Engineer: The target is a cupin type-2 domain-containing protein from Micromonospora, possibly just one domain of it. The site spans several β-strands and the loop near its N-terminus, and the binder is a 63-residue minibinder.

Target sequence: MHRALLPFPSAAPAPFEVARWSVAPKTSNDLDVHRSREVWIIVSGSGTLTWGANQTAVLRAGDIAAFESKVPHQIHNDGPDPLLAISLYWLQEGD

Starting design: GLIDAVSVDVTEDGATLRYEAENGDRRSLELLPTDDPDELVLRHTNEDTGEVVVRRKRIKERR

Predicted complex (target, then binder):
Amino acid sequence: MHRALLPFPSAAPAPFEVARWSVAPKTSNDLDVHRSREVWIIVSGSGTLTWGANQTAVLRAGDIAAFESKVPHQIHNDGPDPLLAISLYWLQEGD
Amino acid sequence: GLIDAVSVDVTEDGATLRYEAENGDRRSLELLPTDDPDELVLRHTNEDTGEVVVRRKRIKERR
Repeated sequence: MHRALLPFPSAAPAPFEVARWSVAPKTSNDLDVHRSREVWIIVSGSGTLTWGANQTAVLRAGDIAAFESKVPHQIHNDGPDPLLAISLYWLQEGD
Repeated sequence: GLIDAVSVDVTEDGATLRYEAENGDRRSLELLPTDDPDELVLRHTNEDTGEVVVRRKRIKERR
């Protein structure tokens, strides 16, 4: 029931960049770390997200993950179908 | 961490994110496909003021 708010930009138009990516069955994407903040939107498939020091969660279609600046993140697709996702990412002032 | 304030509705016609901005405004962001598979229209609504901004963005291929 508790909500953690990632500080989304308040400017309009929003500074979001958009990327599309996928992870093949039984593979992981690259471990990523960067200054930009990022939101993952899972479009289809599923995977096990690892982020931060040792946090894990299962993500499925319709789920969102959000990463603050410089938080390491990686997802492994242990399922039979491709994991398809959209990223929104941006540089936040002060990062 | 994960944002619990964000909800997503993913359909064949796009996706809608609803979130709270840093200044407390409630916003929605619609990611709408076009006839170009490498393009999205972002329709960004401030639900508290009614302001709507529409922008076209190129989708970058990643990973």

Analyst: All structures and binding outcomes here are computed predictions, not measurements. Mutations are always in the binder, and the residues they touch belong to the target.

Engineer: Val10, in the binder's first strand, packs on Val43. What's the verdict on Val10Lys?

Analyst: Unfavourable, with weaker predicted binding. Lysine only grazes Gly62, and binder Arg27 stops packing on Ser10. A charged side chain probably suits this hydrophobic spot poorly.

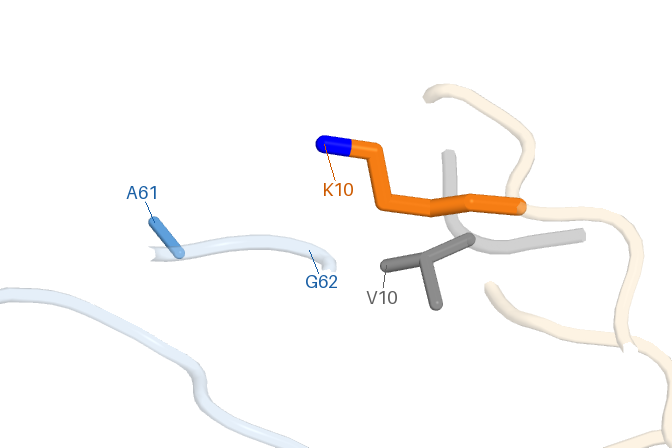
Val10Lys near target Ala61 and Gly62, with the old binder overlaid on the new pose: old side chain gray, new one orange, target residues blue. These views use one predicted model apiece and draw its polar contacts as dashes; a bond that most other predictions lack is treated as absent in the text.

Engineer: Val8 packs on Ile64, and Lys57 forms a salt bridge with Glu17. Arg62, in the binder's tail, rests on Ala19, Trp21 and Tyr89, pairs backbones with Arg20, bridges to Glu38 and hydrogen-bonds to Ser87. Val8Asn, Lys57Arg and Arg62Leu: keep or toss?

Analyst: Toss; predicted binding worsens. Asn8 has no steady contact, Arg57 trades the salt bridge for Val18 and the Phe16 backbone, and Leu62 only brushes Ala19 and Arg20. Any of these losses could be responsible.

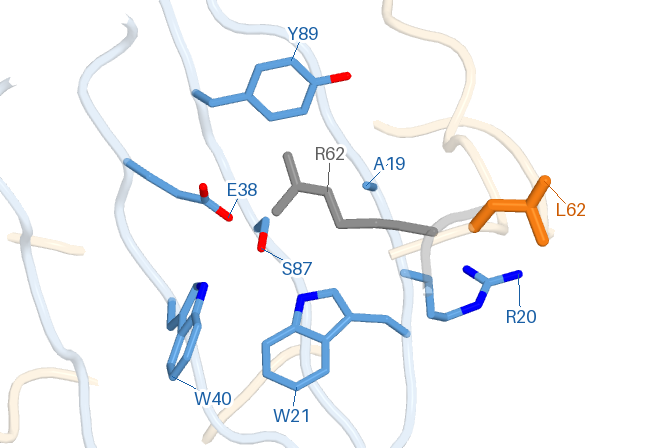
Arg62Leu, with target residues including Ala19, Arg20, Glu38 and Ser87.

Engineer: Gly1 grazes Trp51 and Ala66, Tyr19 packs on Phe8, and Arg27 lies against Ser10, bonding to its backbone. Do Gly1Phe, Tyr19His and Arg27Glu weaken or strengthen the grip?

Analyst: They weaken it, in the prediction. Phe1 packs on Ala4, Trp51 and Ala66, but His19 moves to Leu6 and Glu27 loses the hydrogen bond. The looser hold on the target's loop may outweigh the new packing.

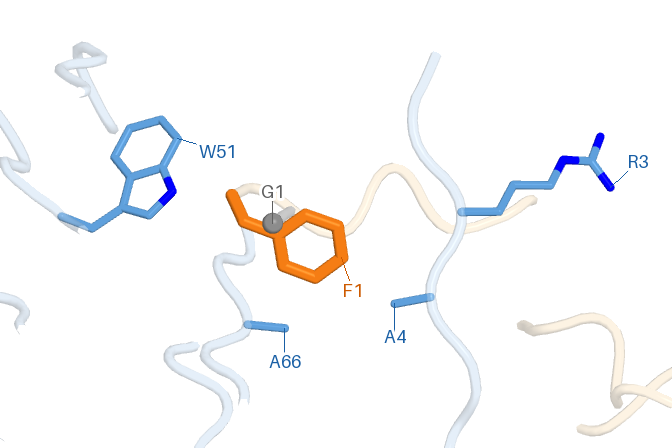
Gly1Phe beside target Arg3, Ala4, Trp51 and Ala66.

Engineer: Arg55 packs on Pro13, Glu61 bridges to Arg20, and Arg62 has its contacts around Glu38. What's the verdict on Arg55Lys, Glu61His and Arg62Trp?

Analyst: Unfavourable, as modelled. Lys55 bonds to the backbone of Pro13 and Ala14. Trp62 keeps the packing and backbone pairing but loses Glu38 and Ser87, while His61 hardly reaches Arg20. Giving up both salt bridges is a plausible cause.

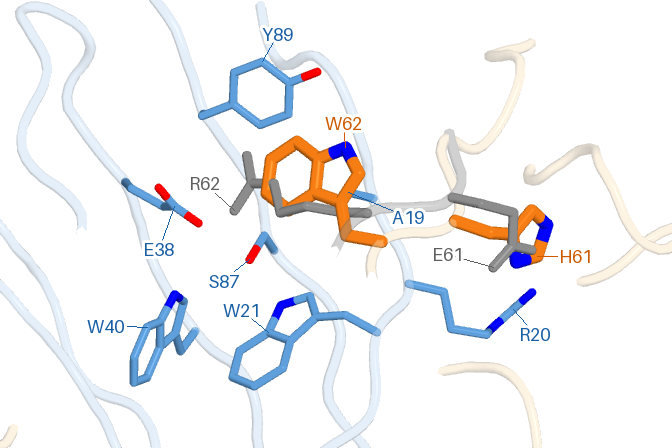
Arg62Trp and Glu61His, with target residues including Arg20, Trp21, Glu38 and Tyr89.

Engineer: Take Arg62 alone, with its packing, salt bridge and hydrogen bonds. Arg62Ile: keep or toss?

Analyst: Toss; predicted binding is far worse. Isoleucine retains only Ala19 and the backbone pairing with Arg20. The pocket seems to need arginine's reach and charged tip, which can serve Glu38 and Ser87 together.

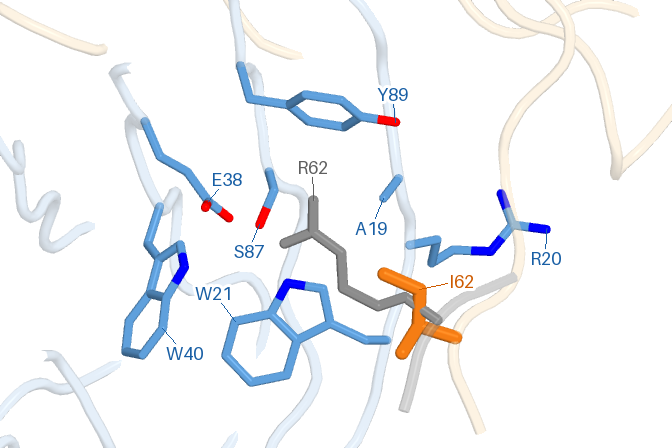
Arg62Ile, with target residues including Ala19, Trp21, Glu38 and Ser87.

Engineer: Arg55, in the binder's last strand, packs on Pro13. Does Arg55Tyr loosen or tighten the grip?

Analyst: It's predicted to loosen it. Tyrosine covers Pro13 through Phe16, but the binder shifts: its Tyr19 leaves Phe8 and its Arg27 leaves Ser10. Accommodating the ring apparently costs more than it gains.

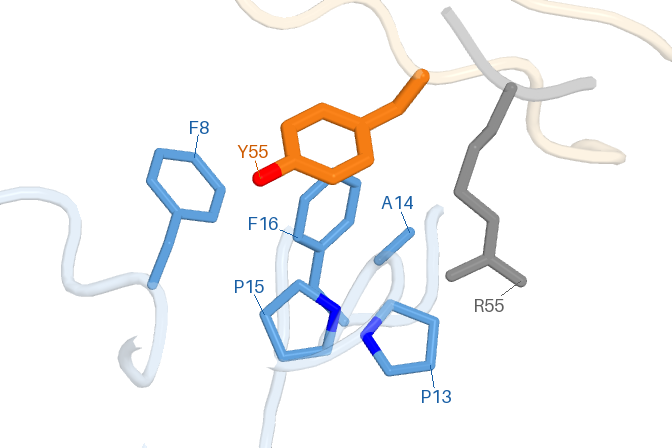
Arg55Tyr with target Phe8, Pro13, Ala14, Pro15 and Phe16.

Engineer: Leu17 packs on Ile41, Ala21 on Ser10, and Leu31 skims Ile41, Ile86 and Leu88. What's the verdict on Leu17Ile, Ala21Val and Leu31Phe?

Analyst: Unfavourable, with weaker computed binding. Ile17 adds Ile64, Val21 moves to Leu5, and Phe31 packs on Ile41 and Leu88. Elsewhere the binder loses contacts with Glu17, Val18 and Arg20, so the reshaped surface may unseat it from that strand.

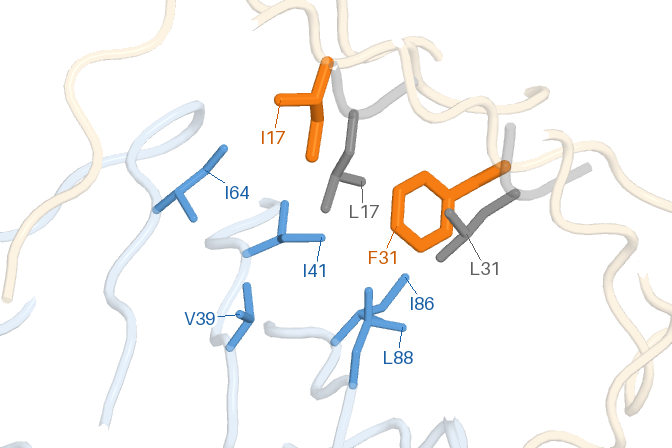
Leu17Ile and Leu31Phe, with target residues including Ile41, Ile64 and Leu88.

Engineer: Gly1 skims Trp51 and Ala66, Ala15 has no steady contact, and Asn23 packs on Ser10. Gly1Ser, Ala15Ile and Asn23Asp: keep or toss?

Analyst: Keep; predicted binding improves, and this becomes the working design. Ser1 just brushes Trp51, Asp23 stays on Ser10, Ile15 reaches Ile41, and binder Glu22 gains a salt bridge with Arg37. The added hydrophobic packing and charge pair may both help, though no mutation can be credited alone.

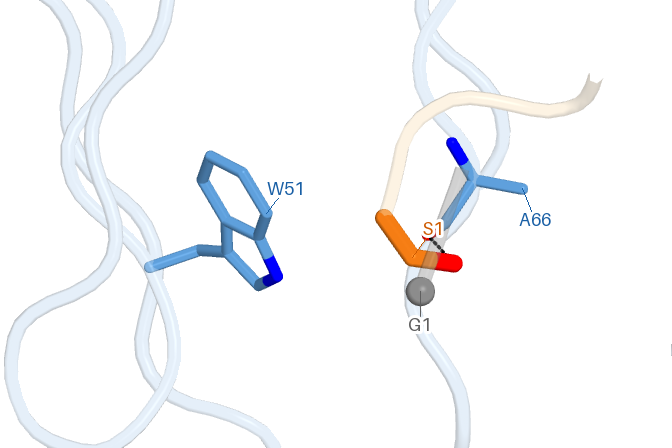
Gly1Ser near target Trp51 and Ala66.

Engineer: Asp48 sits in a binder loop without steady target contact. Does Asp48Glu weaken or strengthen the grip?

Analyst: Neither; the predicted grip is essentially unchanged. Glutamate keeps the charge and finds no partner either. The working design retains Asp48.

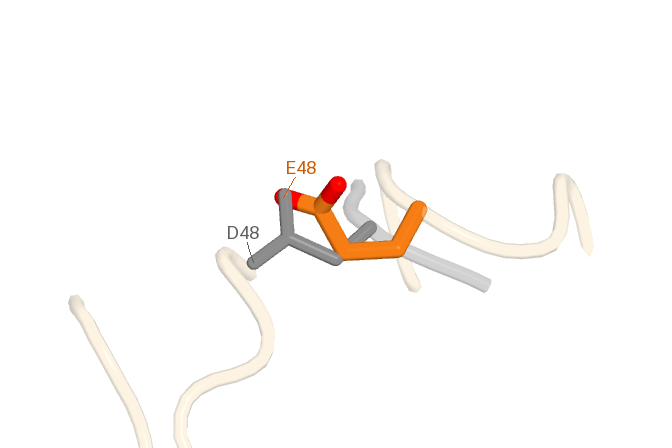
Asp48Glu, with no target residue near enough to draw.

Engineer: Ile59 packs on Ala19 and Arg20, Lys60 pairs backbones with Val18 and Arg20, and Glu61 bridges to Arg20. What's the verdict on Ile59His, Lys60Tyr and Glu61Trp?

Analyst: Very unfavourable, with far weaker predicted binding. No reliable pose emerges, so the new contacts are unknown. A run of rings, with the Arg20 charge pair gone, may stop the tail lying along the target's strand.

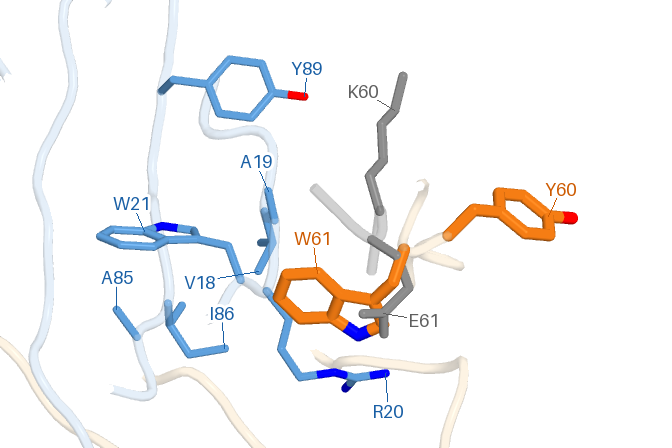
Glu61Trp and Lys60Tyr, overlaid on the earlier design's pose, near target Val18, Ala19 and Arg20.

Engineer: Asp23 packs on Ser10, Leu40 grazes Val18, and Lys57 bridges to Glu17. Asp23Tyr, Leu40Glu and Lys57Glu: keep or toss?

Analyst: Toss; predicted binding falls sharply, and the binder's placement is uncertain. Glu57 might repel Glu17, and Glu40 would put charge beside hydrophobic Val18, but those are inferences from the earlier pose.

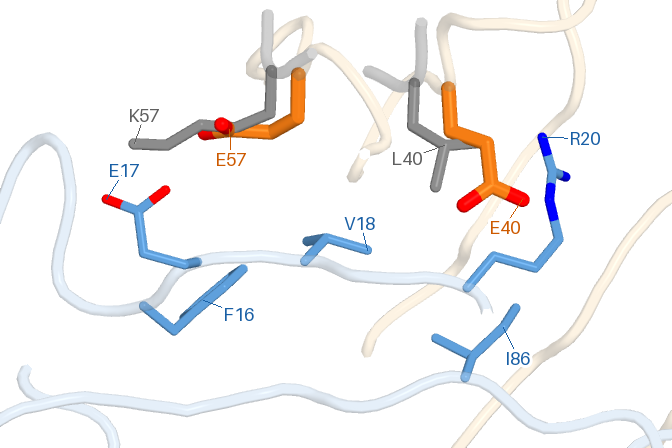
Lys57Glu and Leu40Glu, with target residues including Phe16, Glu17 and Val18.

Engineer: Tyr19 packs on Phe8 and Lys57 bridges to Glu17. Glu22 touches Pro7, pairs backbones with Phe8, bridges to Arg37 and bonds to Gln92. Do Tyr19Ile, Glu22Trp and Lys57Asn weaken or strengthen the grip?

Analyst: They greatly weaken the modelled grip, again leaving no trustworthy pose. Removing both charged partners and an aromatic ring probably undermines several anchors at once.

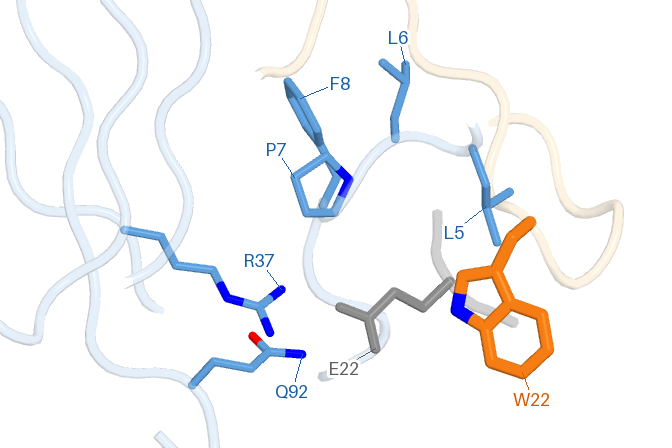
Glu22Trp, overlaid on the earlier design's pose, near target Pro7, Phe8, Arg37 and Gln92.

Engineer: Tyr19 rests on Phe8, Asp23 on Ser10, and His44 on Ala14. What's the verdict on Tyr19Val, Asp23Tyr and His44Phe?

Analyst: Unfavourable; binding is expected to weaken. Phe44 packs on Phe8 and Phe16, but Val19 moves to Leu6, Tyr23 finds no steady contact, and binder Glu22 loses Pro7 and Arg37. The fit to the target's loop seems disturbed, though the blame can't be assigned.

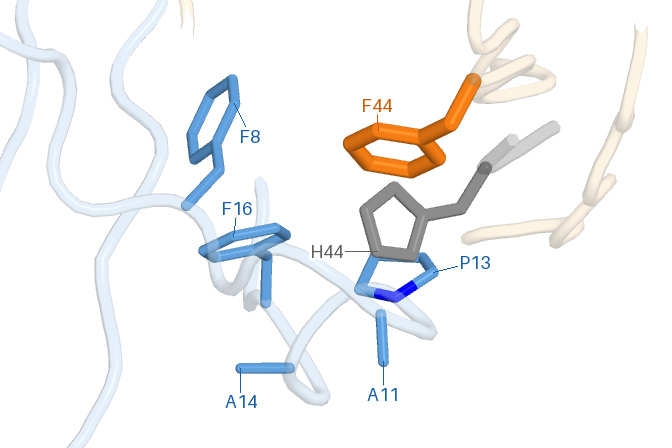
His44Phe, with target residues including Phe8, Ala14 and Phe16.

Engineer: In the working design, Arg62 packs on Ala19 and Trp21 and bonds with Arg20, Glu38 and Ser87. Arg62Tyr: keep or toss?

Analyst: Toss; predicted binding is much worse. Tyrosine preserves the packing and backbone pairing, yet loses Glu38 and Ser87. Leucine, tryptophan and isoleucine lose those too, which points to arginine's charged, hydrogen-bonding tip as what matters.

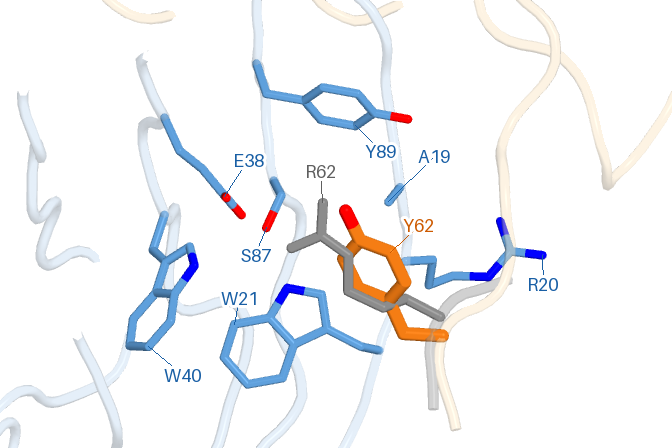
Arg62Tyr, with target residues including Ala19, Trp21, Glu38 and Ser87.

Engineer: Val8 packs on Ile64, Val10 now only skims Ile41, and Leu40 grazes Val18. Do Val8Ala, Val10Ile and Leu40Val loosen or tighten the grip?

Analyst: They tighten it, by prediction, and all join the working design. Ala8 keeps Ile64 and adds a backbone hydrogen bond with Gly62, Ile10 packs on Val43, and Val40 settles on Val18. Binder Glu22 loses its Arg37 bridge, but the closer fit of these nonpolar side chains appears to compensate.

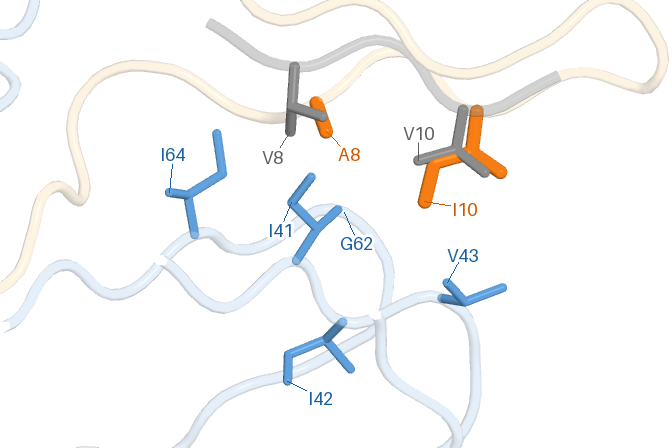
Val8Ala and Val10Ile, with target residues including Val43, Gly62 and Ile64.

Engineer: His44, in the binder's fourth strand, now has no steady contact. What's the verdict on His44Val?

Analyst: Favourable: predicted binding improves, so it carries forward. Valine packs on Pro13. Binder Ile3 also gains Trp51, Leu31 gains Ile86, and Glu22 recovers Arg37. A compact, strand-favouring side chain probably lets the loop seat better.

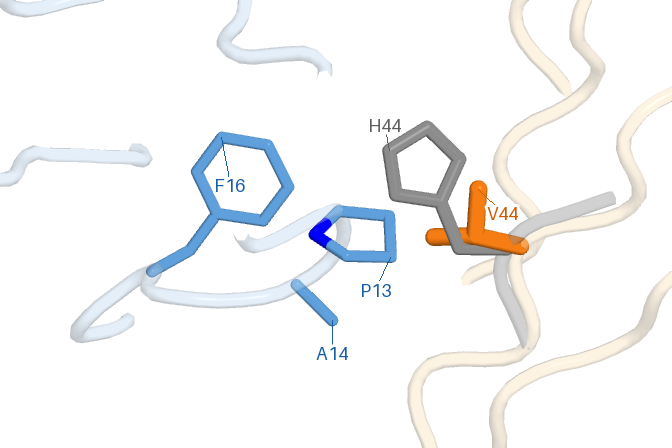
His44Val beside target Pro13, Ala14 and Phe16.

Engineer: Which design is best overall?

Analyst: That one, combining Gly1Ser, Val8Ala, Val10Ile, Ala15Ile, Asn23Asp, Leu40Val and His44Val. It is predicted to bind far better than the start, with a confidently modelled interface.

Final design: SLIDAVSADITEDGITLRYEAEDGDRRSLELLPTDDPDEVVLRVTNEDTGEVVVRRKRIKERR

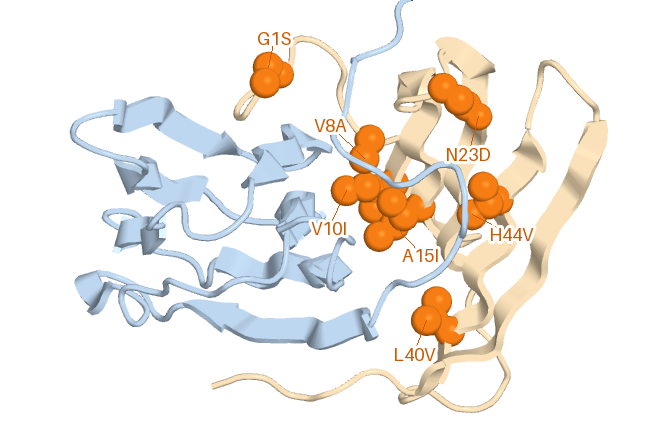
The whole final complex, target pale blue and binder pale orange, with side chains that differ from the start as orange spheres.

Engineer: What does this target want from a binder?

Analyst: The predictions favour a tail paired along target Val18 to Arg20, with binder Arg62 reaching Glu38 and Ser87. That arginine is the clearest requirement. They also favour complementary charges: binder Lys57 for Glu17, Asp38 and Glu61 for Arg20, and Glu22 for Arg37, though none is tested alone.

For packing, they favour modest aliphatic side chains: binder Ala8 on Ile64, Ile10 on Val43, Ile15 and Leu17 on Ile41, Val40 on Val18, and Val44 on Pro13. Binder Tyr19 and Arg27 hold the target's loop at Phe8 and Ser10.

They argue against replacing Arg62, putting lysine at binder position 10 or tyrosine at 55, and crowding the tail with rings. Extra local packing tends not to pay when it displaces the binder's other anchors.